# Reshaping a nanobody against a Mycobacteroides acyl carrier protein

The target was an acyl carrier protein from Mycobacteroides: MNSGNGTVHGVHEIIRGLAPLRRDEIATTDRIIDDLGYDSVRAVELCVVLEMEFELRPITETEAIGMRTVGDVVGLVLERIASSSNDECLS

The starting binder was this nanobody: QVQLVESGGGLVQAGDSLRLSCAASGRTDTFLWLGWFRQAPGKERERVASINSVIDSIDYADSVKGRFTISRDNAKRTLYLQMNTLKPEDTAVYYCAAVSESTRAYWGQGTQVTVSS

Modelled complex:
């Protein structure tokens, strides 16, 4: 599994690119709303772009509410990718 | 509202080429993400190729790398999938999809591609 570092970078770049408040770099502890300026529309945009880019099942409203920081978003994406690998045939 | 209409599918023989088109109508604008998916009978839908405008990247499924090329023409508001060296396993309904600034994913109705040996 060579995608972990590339996935983290990809998620970071998507978050930064959609962020209403401009930042040269973002940190895992940055808050999506309070630090990066996302509102509900931008948060939905983020979710849909992540779903399409990483082929994730739809992110529910409850899951989206729990994405308070950059690190939370990265964690959700990585968890979903790992779960997809576990759903493959065990043979 | 955005509407996506695919065209260019059909019945071809292994080794042939096809070019799929996806025309966007309605609001003309910034798409954050554009791509092609396909679904073969009895299988889950899979991403074939994508253009991610948020990070300026183009990506392909391993099964089509080197054979398929995604491109777009912003003036015509059209997304293309050039499919070369088609194989029977490429048989599927092909869907275009787009994410616009309106925060919704839009899907076309799909176009059938059938590759016979």
């Amino acid at each position: 599994m060579n995608s972990g570092n590339g996935t983290v970078h990809g998620v970071h770049e998507i978050i930064r690119g959609l962020a209403p408040l401009r930042r040269d770099e973002i940190a895992t502890t940055d808050r999506i709303i309070d630090d990066l300026g996302y509102d509900s529309v931008r948060a939905v945009e983020l979710c849909v772009v992540l779903e399409m880019e990483f082929e994730l099942r739809p992110i529910t409203e409850t899951e989206a509410i729990g994405m308070r920081t950059v690190g939370d978003v990265v964690g959700l994406v990585l968890e979903r990718i790992a779960s997809s690998s576990n759903d493959e045939c065990l043979s | 509202q955005v509407q996506l209409v695919e065209s260019g599918g059909g019945l071809v023989q292994a080794g042939d080429s096809l070019r799929l088109s996806c025309a966007a109508s309605g609001r003309t604008d910034t798409f954050l993400w554009l791509g092609w998916f396909r679904q073969a009978p009895g299988k889950e839908r899979e991403r074939v190729a994508s253009i991610n405008s948020v990070i300026d990247s183009i990506d392909y499924a391993d099964s089509v790398k080197g054979r398929f090329t995604i491109s777009r023409d912003n003036a015509k508001r059209t997304l293309y999938l050039q499919m070369n060296t088609l194989k029977p396993e490429d048989t599927a309904v092909y869907y275009c999809a787009a994410v616009s600034e309106s925060t919704r994913a839009y899907w076309g109705q799909g176009t059938q591609v059938t590759v016979s040996s």

The site was mostly helical. Target residues I14, G17, L18, V48, V49 and M52 offered a nonpolar surface, accompanied by the acidic E13, E45, E53 and E55 and the basic R42. The nanobody, numbered here sequentially along its chain, met it with all three CDR loops and part of its framework.

All structures and changes in binding came from computation, not experiment. Each trial began from the best design so far, called the reference, and was compared with it.

## Trial 1: V54L

With V54L in CDR2, the nanobody was predicted to bind far worse. The valine had rested against target I14, G17 and L18, whereas the leucine variant could not be placed reliably. Leucine is also hydrophobic but branches farther from the backbone, so shape was the likely problem.

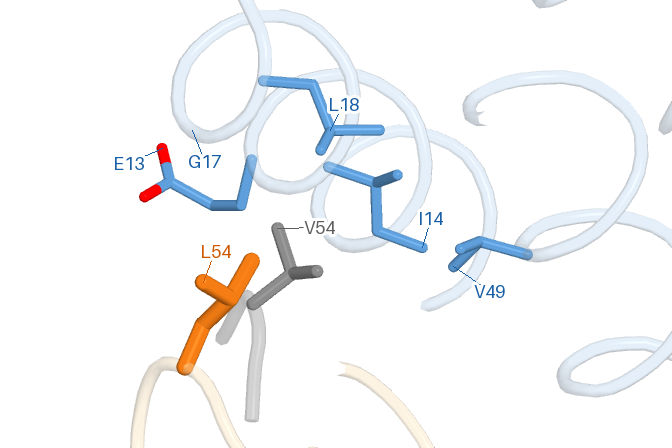
V54L overlaid on the earlier pose, with the old side chain gray, the new one orange, and target E13, I14, G17, L18 and V49 blue. Dashes in these pictures mark polar contacts in a single prediction; only those that persist from model to model count as bonds in the text.

## Trial 2: E101R

The CDR3 replacement E101R brought a predicted gain and became the reference. The glutamate had only grazed target E45, another negative charge, while arginine formed a salt bridge with it. That attraction apparently outweighed the nearby positive charge of target R42. Elsewhere, binder R47 gained a hydrogen bond to the backbone of target E53, and binder N52 lost its packing against that residue.

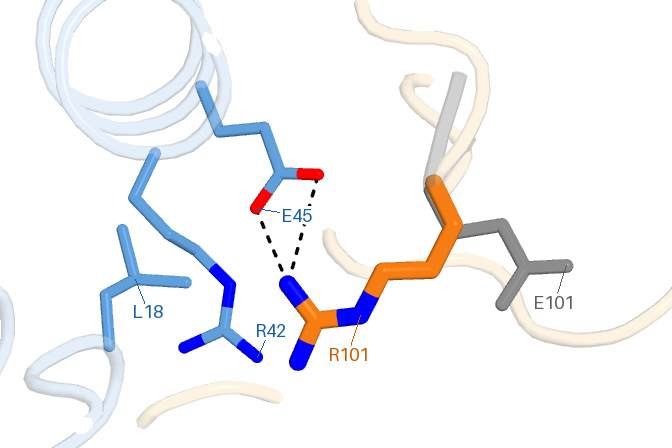
E101R beside target L18, R42 and E45.

## Trial 3: W33K+V54T

The calculation strongly disfavored W33K+V54T. In CDR1, W33 had lain against target M52 and E53 and hydrogen-bonded to the latter, while binder V54 had met target I14, G17, L18 and V49. No dependable pose emerged. Both replacements put more polar groups at nonpolar contacts, and either could have been responsible.

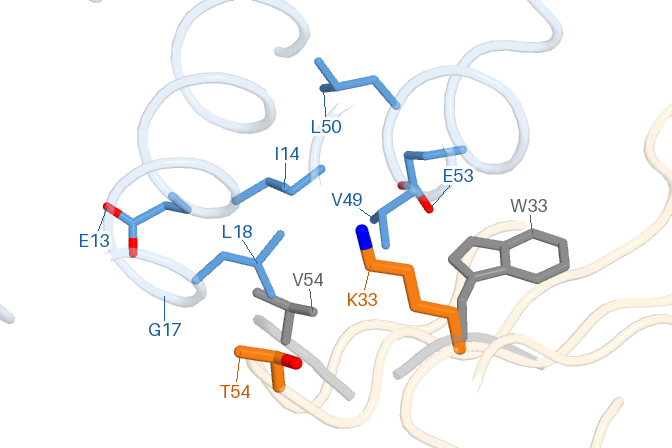
W33K+V54T overlaid on the earlier pose, with target E13, I14, G17, L18, V49, L50 and E53.

## Trial 4: A97K

A97K, at the base of CDR3, left predicted binding about the same and was not kept. Alanine had scarcely reached target M52, and the longer lysine settled against it. Binder R47 and T103 gained contacts too, but F37 lost target M52, and the hydrogen bonds from binder W33 to target E53 and from binder R47 to target E55 disappeared. Gains and losses may have cancelled.

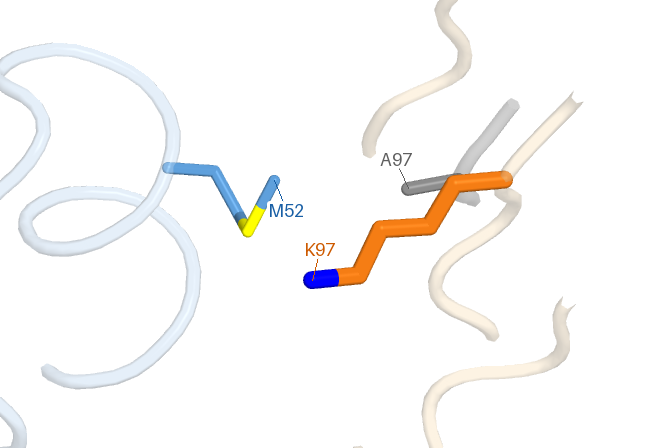
A97K next to target M52.

## Trial 5: L32F+A105L

L32F+A105L was expected to give a much weaker binder. In CDR1, L32 had contacted target L18, E45 and V49, and in CDR3, A105 had brushed target V48 and M52. The variant's placement was uncertain. Both side chains grew, making crowding plausible, but this trial could not separate their effects.

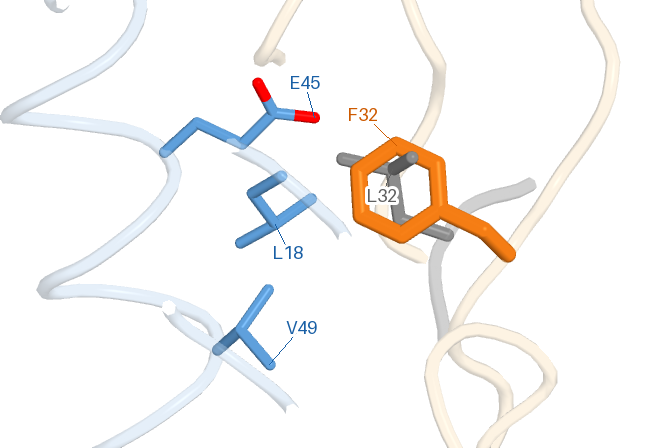
L32F with target L18, E45 and V49.

## Trial 6: R101D+T103S

A large predicted loss followed R101D+T103S in CDR3. Aspartate gave up the arginine's salt bridge and left a negative charge in faint contact with target E45. Binder residue 103 also left E45, with serine touching target V44 instead. Losing the charge pairing was a likely cause, although the serine may have contributed.

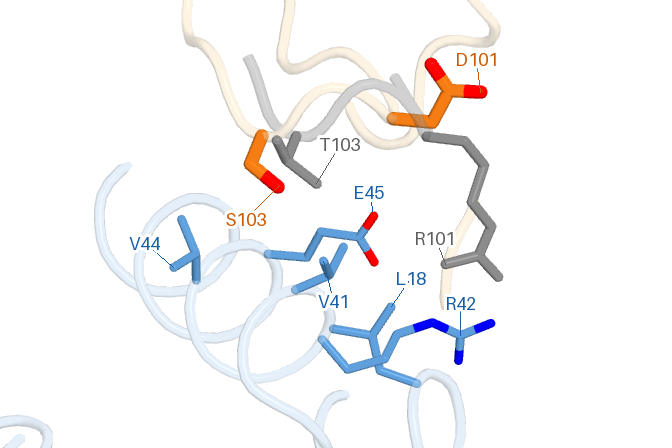
R101D+T103S among target L18, V41, R42, V44 and E45.

## Trial 7: W33Y+I55L

The W33Y+I55L variant was predicted to bind worse. Tyrosine stayed against target M52 and hydrogen-bonded to its backbone, but lost the tryptophan's contacts with target E53. In CDR2, leucine kept the isoleucine's contacts with target E13 and I14 and added E53, which also formed a salt bridge with binder R47. These new interactions apparently did not make up for the original fit.

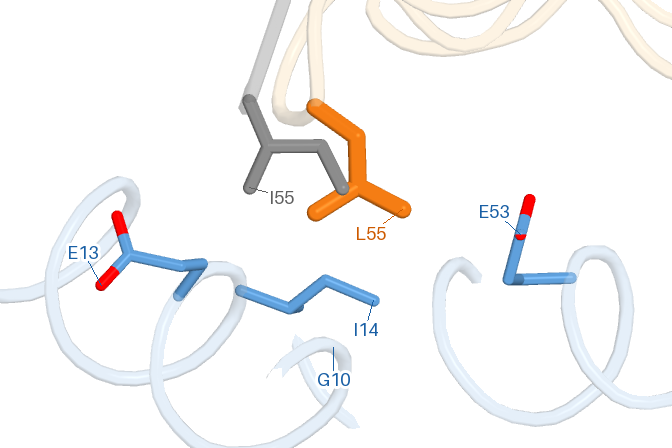
I55L with target G10, E13, I14 and E53.

## Trial 8: W33F+S53L

W33F+S53L made essentially no difference to predicted binding, so the reference stood. Phenylalanine preserved the packing against target M52 and E53 without the tryptophan's hydrogen bond. Binder residue 53, in CDR2, had no lasting target contact in either form. This suggested that aromatic packing mattered more at binder position 33 than the hydrogen bond did.

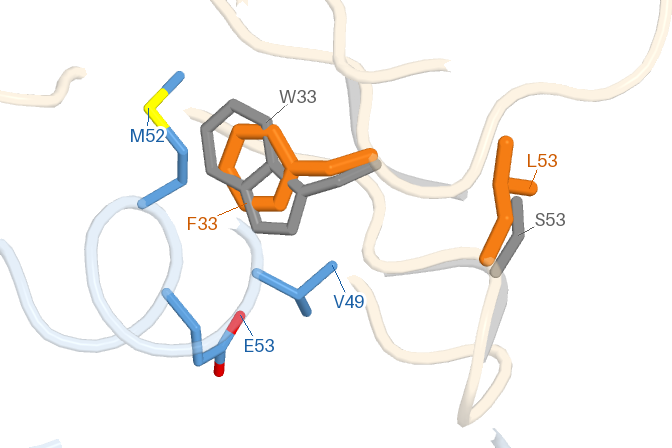
W33F+S53L with target V49, M52 and E53.

## Trial 9: V54I+S100G

The calculation favored V54I+S100G, and both replacements joined E101R in the reference. Isoleucine met target I14, G17, L18 and V49, just as valine had. It keeps valine's branch near the backbone and adds a carbon, so it may have filled that patch more fully. Binder residue 100 made no consistent contact before or after, but glycine could have helped by letting CDR3 bend differently.

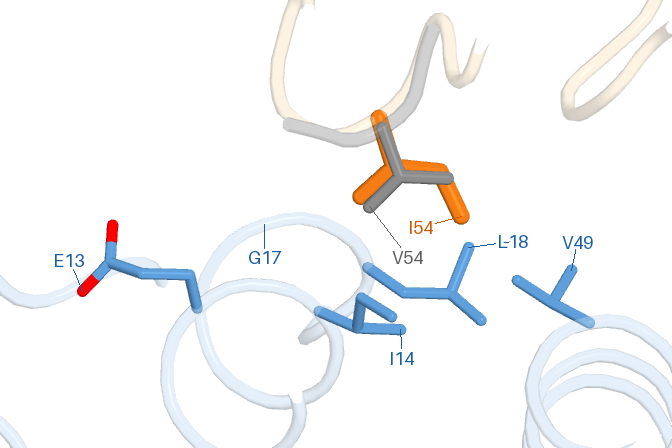
V54I against target E13, I14, G17, L18 and V49.

## Trial 10: I55A+V99I

Predicted binding fell sharply with I55A+V99I. Alanine kept target E13 but no longer reached I14. In CDR3, isoleucine extended the valine's contact with target V48 to V49 and M52. Meanwhile, binder A105 lost target M52, and binder S50 replaced N52 as a hydrogen-bond partner of target E53. A gap at binder position 55, crowding at 99, or both could explain the loss.

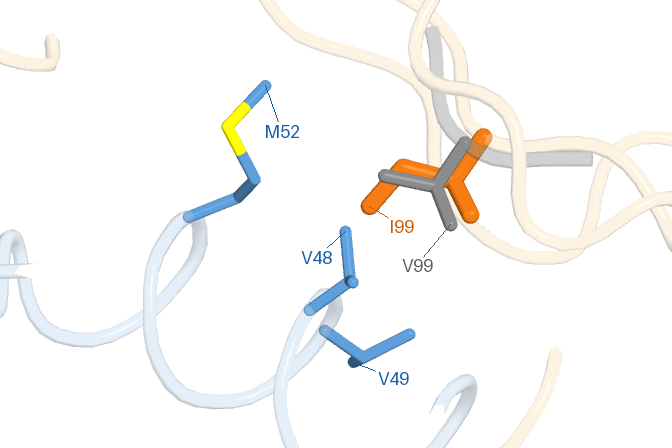
V99I beside target V48, V49 and M52.

## Trial 11: W33F+R101D

W33F+R101D was heavily disfavored by the calculation. The reference's hydrogen bond to target E53 and salt bridge to target E45 used these side chains, and the variant had no trustworthy pose. Since W33F had been tolerated in trial 8, suspicion fell on the aspartate, which would face another acid.

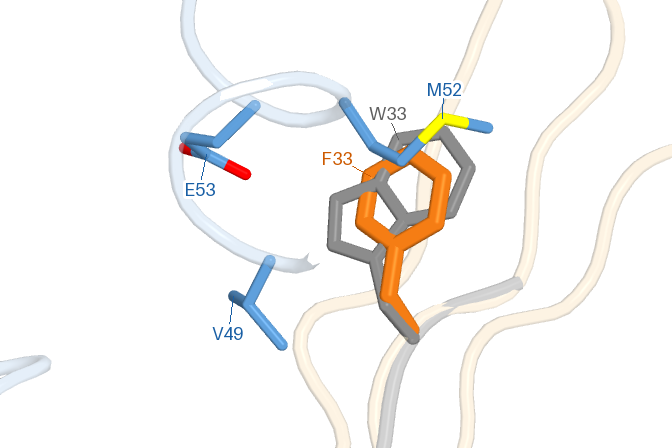
W33F overlaid on the earlier pose, with target V49, M52 and E53.

## Trial 12: V99I+R101T

With V99I+R101T, the nanobody was expected to be a far weaker binder. Its V99 had rested on target V48 and its R101 had paired with target E45, but the new complex could not be modelled with confidence. A short, neutral threonine cannot form that salt bridge, and extra bulk at binder position 99 may have added to the cost.

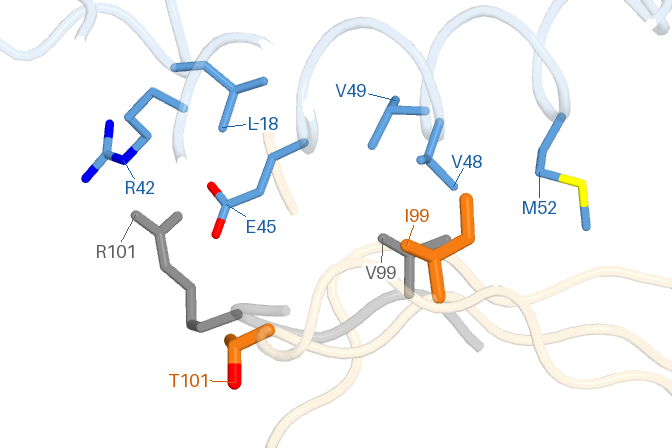
V99I+R101T with target L18, R42, E45, V48, V49 and M52.

## Trial 13: L32F

On its own, L32F was predicted to bind about as well as the reference, and was not retained. Phenylalanine covered target L18 and V49 as leucine had, although binder I54 lost touch with target I14. This tolerance pointed to A105L, or the combination, as the trouble in trial 5, though the reference had since changed.

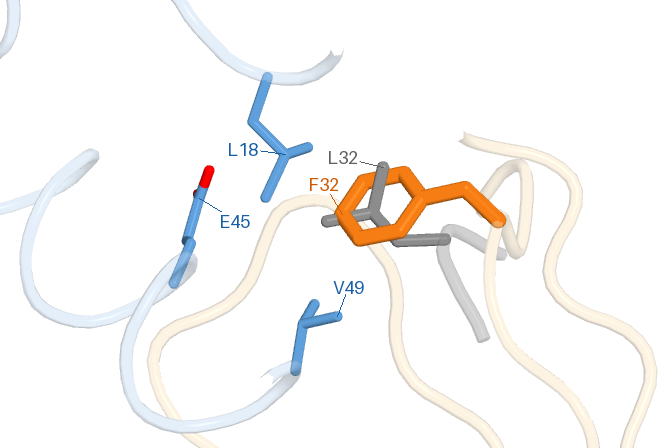
L32F near target L18, E45 and V49.

## Trial 14: I54L+I55W

I54L+I55W produced a large predicted loss. The isoleucines had together covered target E13, I14, G17, L18 and V49. Now the pose shifted, leaving leucine without a stable contact and tryptophan against target R16 and G17. Binder L32 lost target V49, and binder N52 lost its hydrogen bond to target E53. As in trial 1, leucine seemed a poor fit, and the bulky tryptophan may also have displaced the loop.

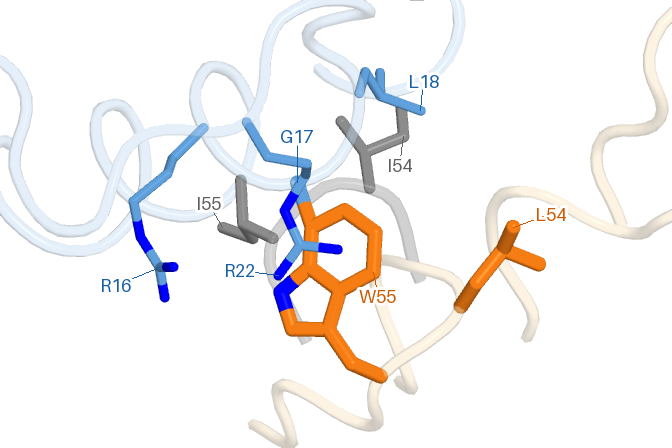
I54L+I55W with the old binder overlaid on the new pose, near target R16, G17, L18 and R22.

## Trial 15: S53L+T103D

S53L+T103D was expected to make a stronger binder, and both replacements entered the reference. Binder residue 53 still had no persistent target contact, while residue 103 exchanged packing against target V44 for a glancing contact with V48. These contacts did not explain the gain, and neither replacement was tested alone.

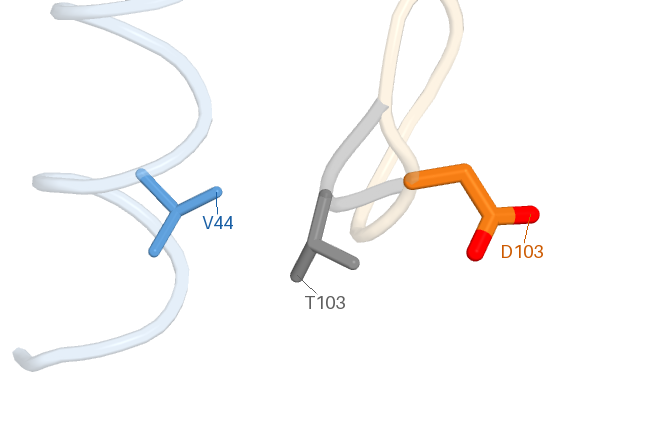
T103D with target V44.

## Trial 16: W33S

The single replacement W33S was predicted to weaken binding greatly. Tryptophan had covered target M52 and E53 and hydrogen-bonded to E53, whereas the serine variant found no convincing pose. Serine can form hydrogen bonds but offers little surface, so the contrast with phenylalanine supported the need for a broad ring.

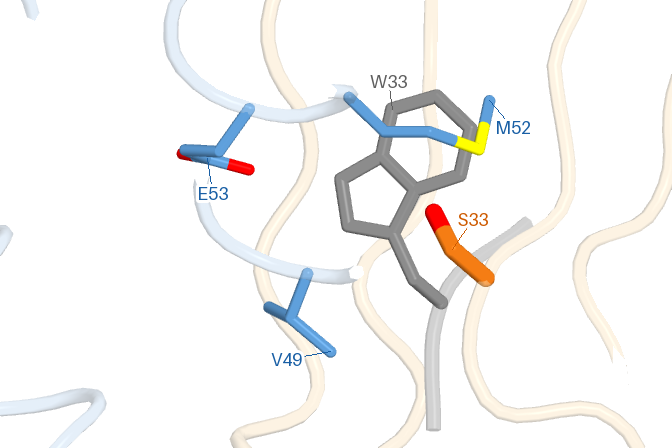
W33S beside target V49, M52 and E53.

## Trial 17: I55V+R104Y

The calculation came out strongly against I55V+R104Y. The shorter valine kept target E13 but lost I14, and the hydrogen bond to target E53 passed from binder N52 to S50, both as in trial 10. In CDR3, residue 104 only skimmed target V48 either way. The repeated pattern suggested that reach at binder position 55 mattered, though removing a positive charge near an acidic target may also have hurt.

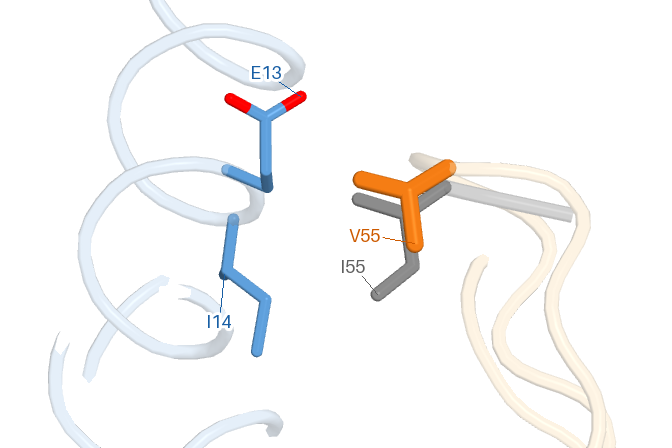
I55V with target E13 and I14.

## Trial 18: N52S+R101S

A nanobody carrying N52S+R101S was predicted to bind much worse. Its N52, in CDR2, had hydrogen-bonded to target E53, and its R101 had formed the salt bridge with target E45. The variant could not be positioned reliably. Serines were probably too short to preserve these polar links, though the cost of each remained unknown.

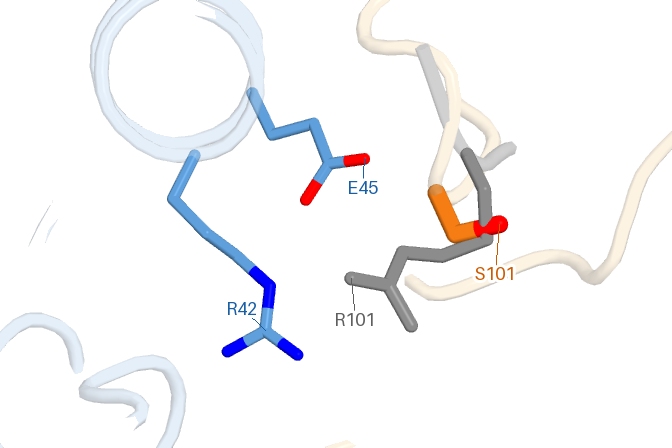
R101S overlaid on the earlier pose, with target R42 and E45.

## Trial 19: I54E+R101A

I54E+R101A led to a steep predicted loss. The nanobody adopted a different pose, with glutamate against target V8 and alanine grazing target S3, G4 and N5. Putting a charge where isoleucine had met the nonpolar patch, while removing the salt bridge to target E45, probably undermined the original arrangement.

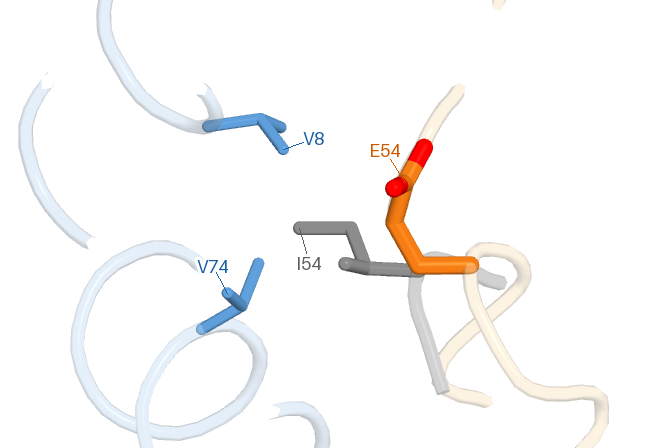
I54E with the old binder overlaid on the new pose, near target V8 and V74.

## The final design: S53L+V54I+S100G+E101R+T103D

The best design was the reference established in trial 15. It was predicted to bind far better than the starting nanobody, and its interface was modelled with confidence.

Its sequence was: QVQLVESGGGLVQAGDSLRLSCAASGRTDTFLWLGWFRQAPGKERERVASINLIIDSIDYADSVKGRFTISRDNAKRTLYLQMNTLKPEDTAVYYCAAVGRSDRAYWGQGTQVTVSS

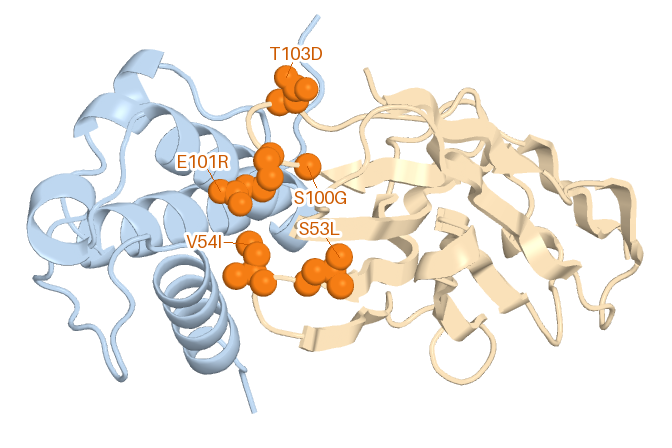
The whole final complex, with the target pale blue, the binder pale orange, and the side chains that differ from the start as orange spheres.

## What this target wanted from a binder

The predictions favored closely fitted hydrophobic side chains in CDR2. At binder position 54, isoleucine or valine suited target I14, G17, L18 and V49, and at 55, isoleucine reached both target E13 and I14. In CDR1, they favored an aromatic residue at 33, tryptophan or apparently phenylalanine, over target M52 and E53, and accepted leucine or phenylalanine at 32. Binder F37, V99, A105 and W107 completed the cover of target M52.

Among polar contacts, the clearest preference was for arginine at binder position 101, opposite target E45. The best design also kept hydrogen bonds from binder N52 and R47 to the target's E53 and E55 region.

The predictions argued directly against leucine at binder position 54 and serine at 33. With less certainty, because the evidence came from paired replacements, they also disfavored removing the binder's R101, shortening I55, making 54 polar, or enlarging V99 or A105.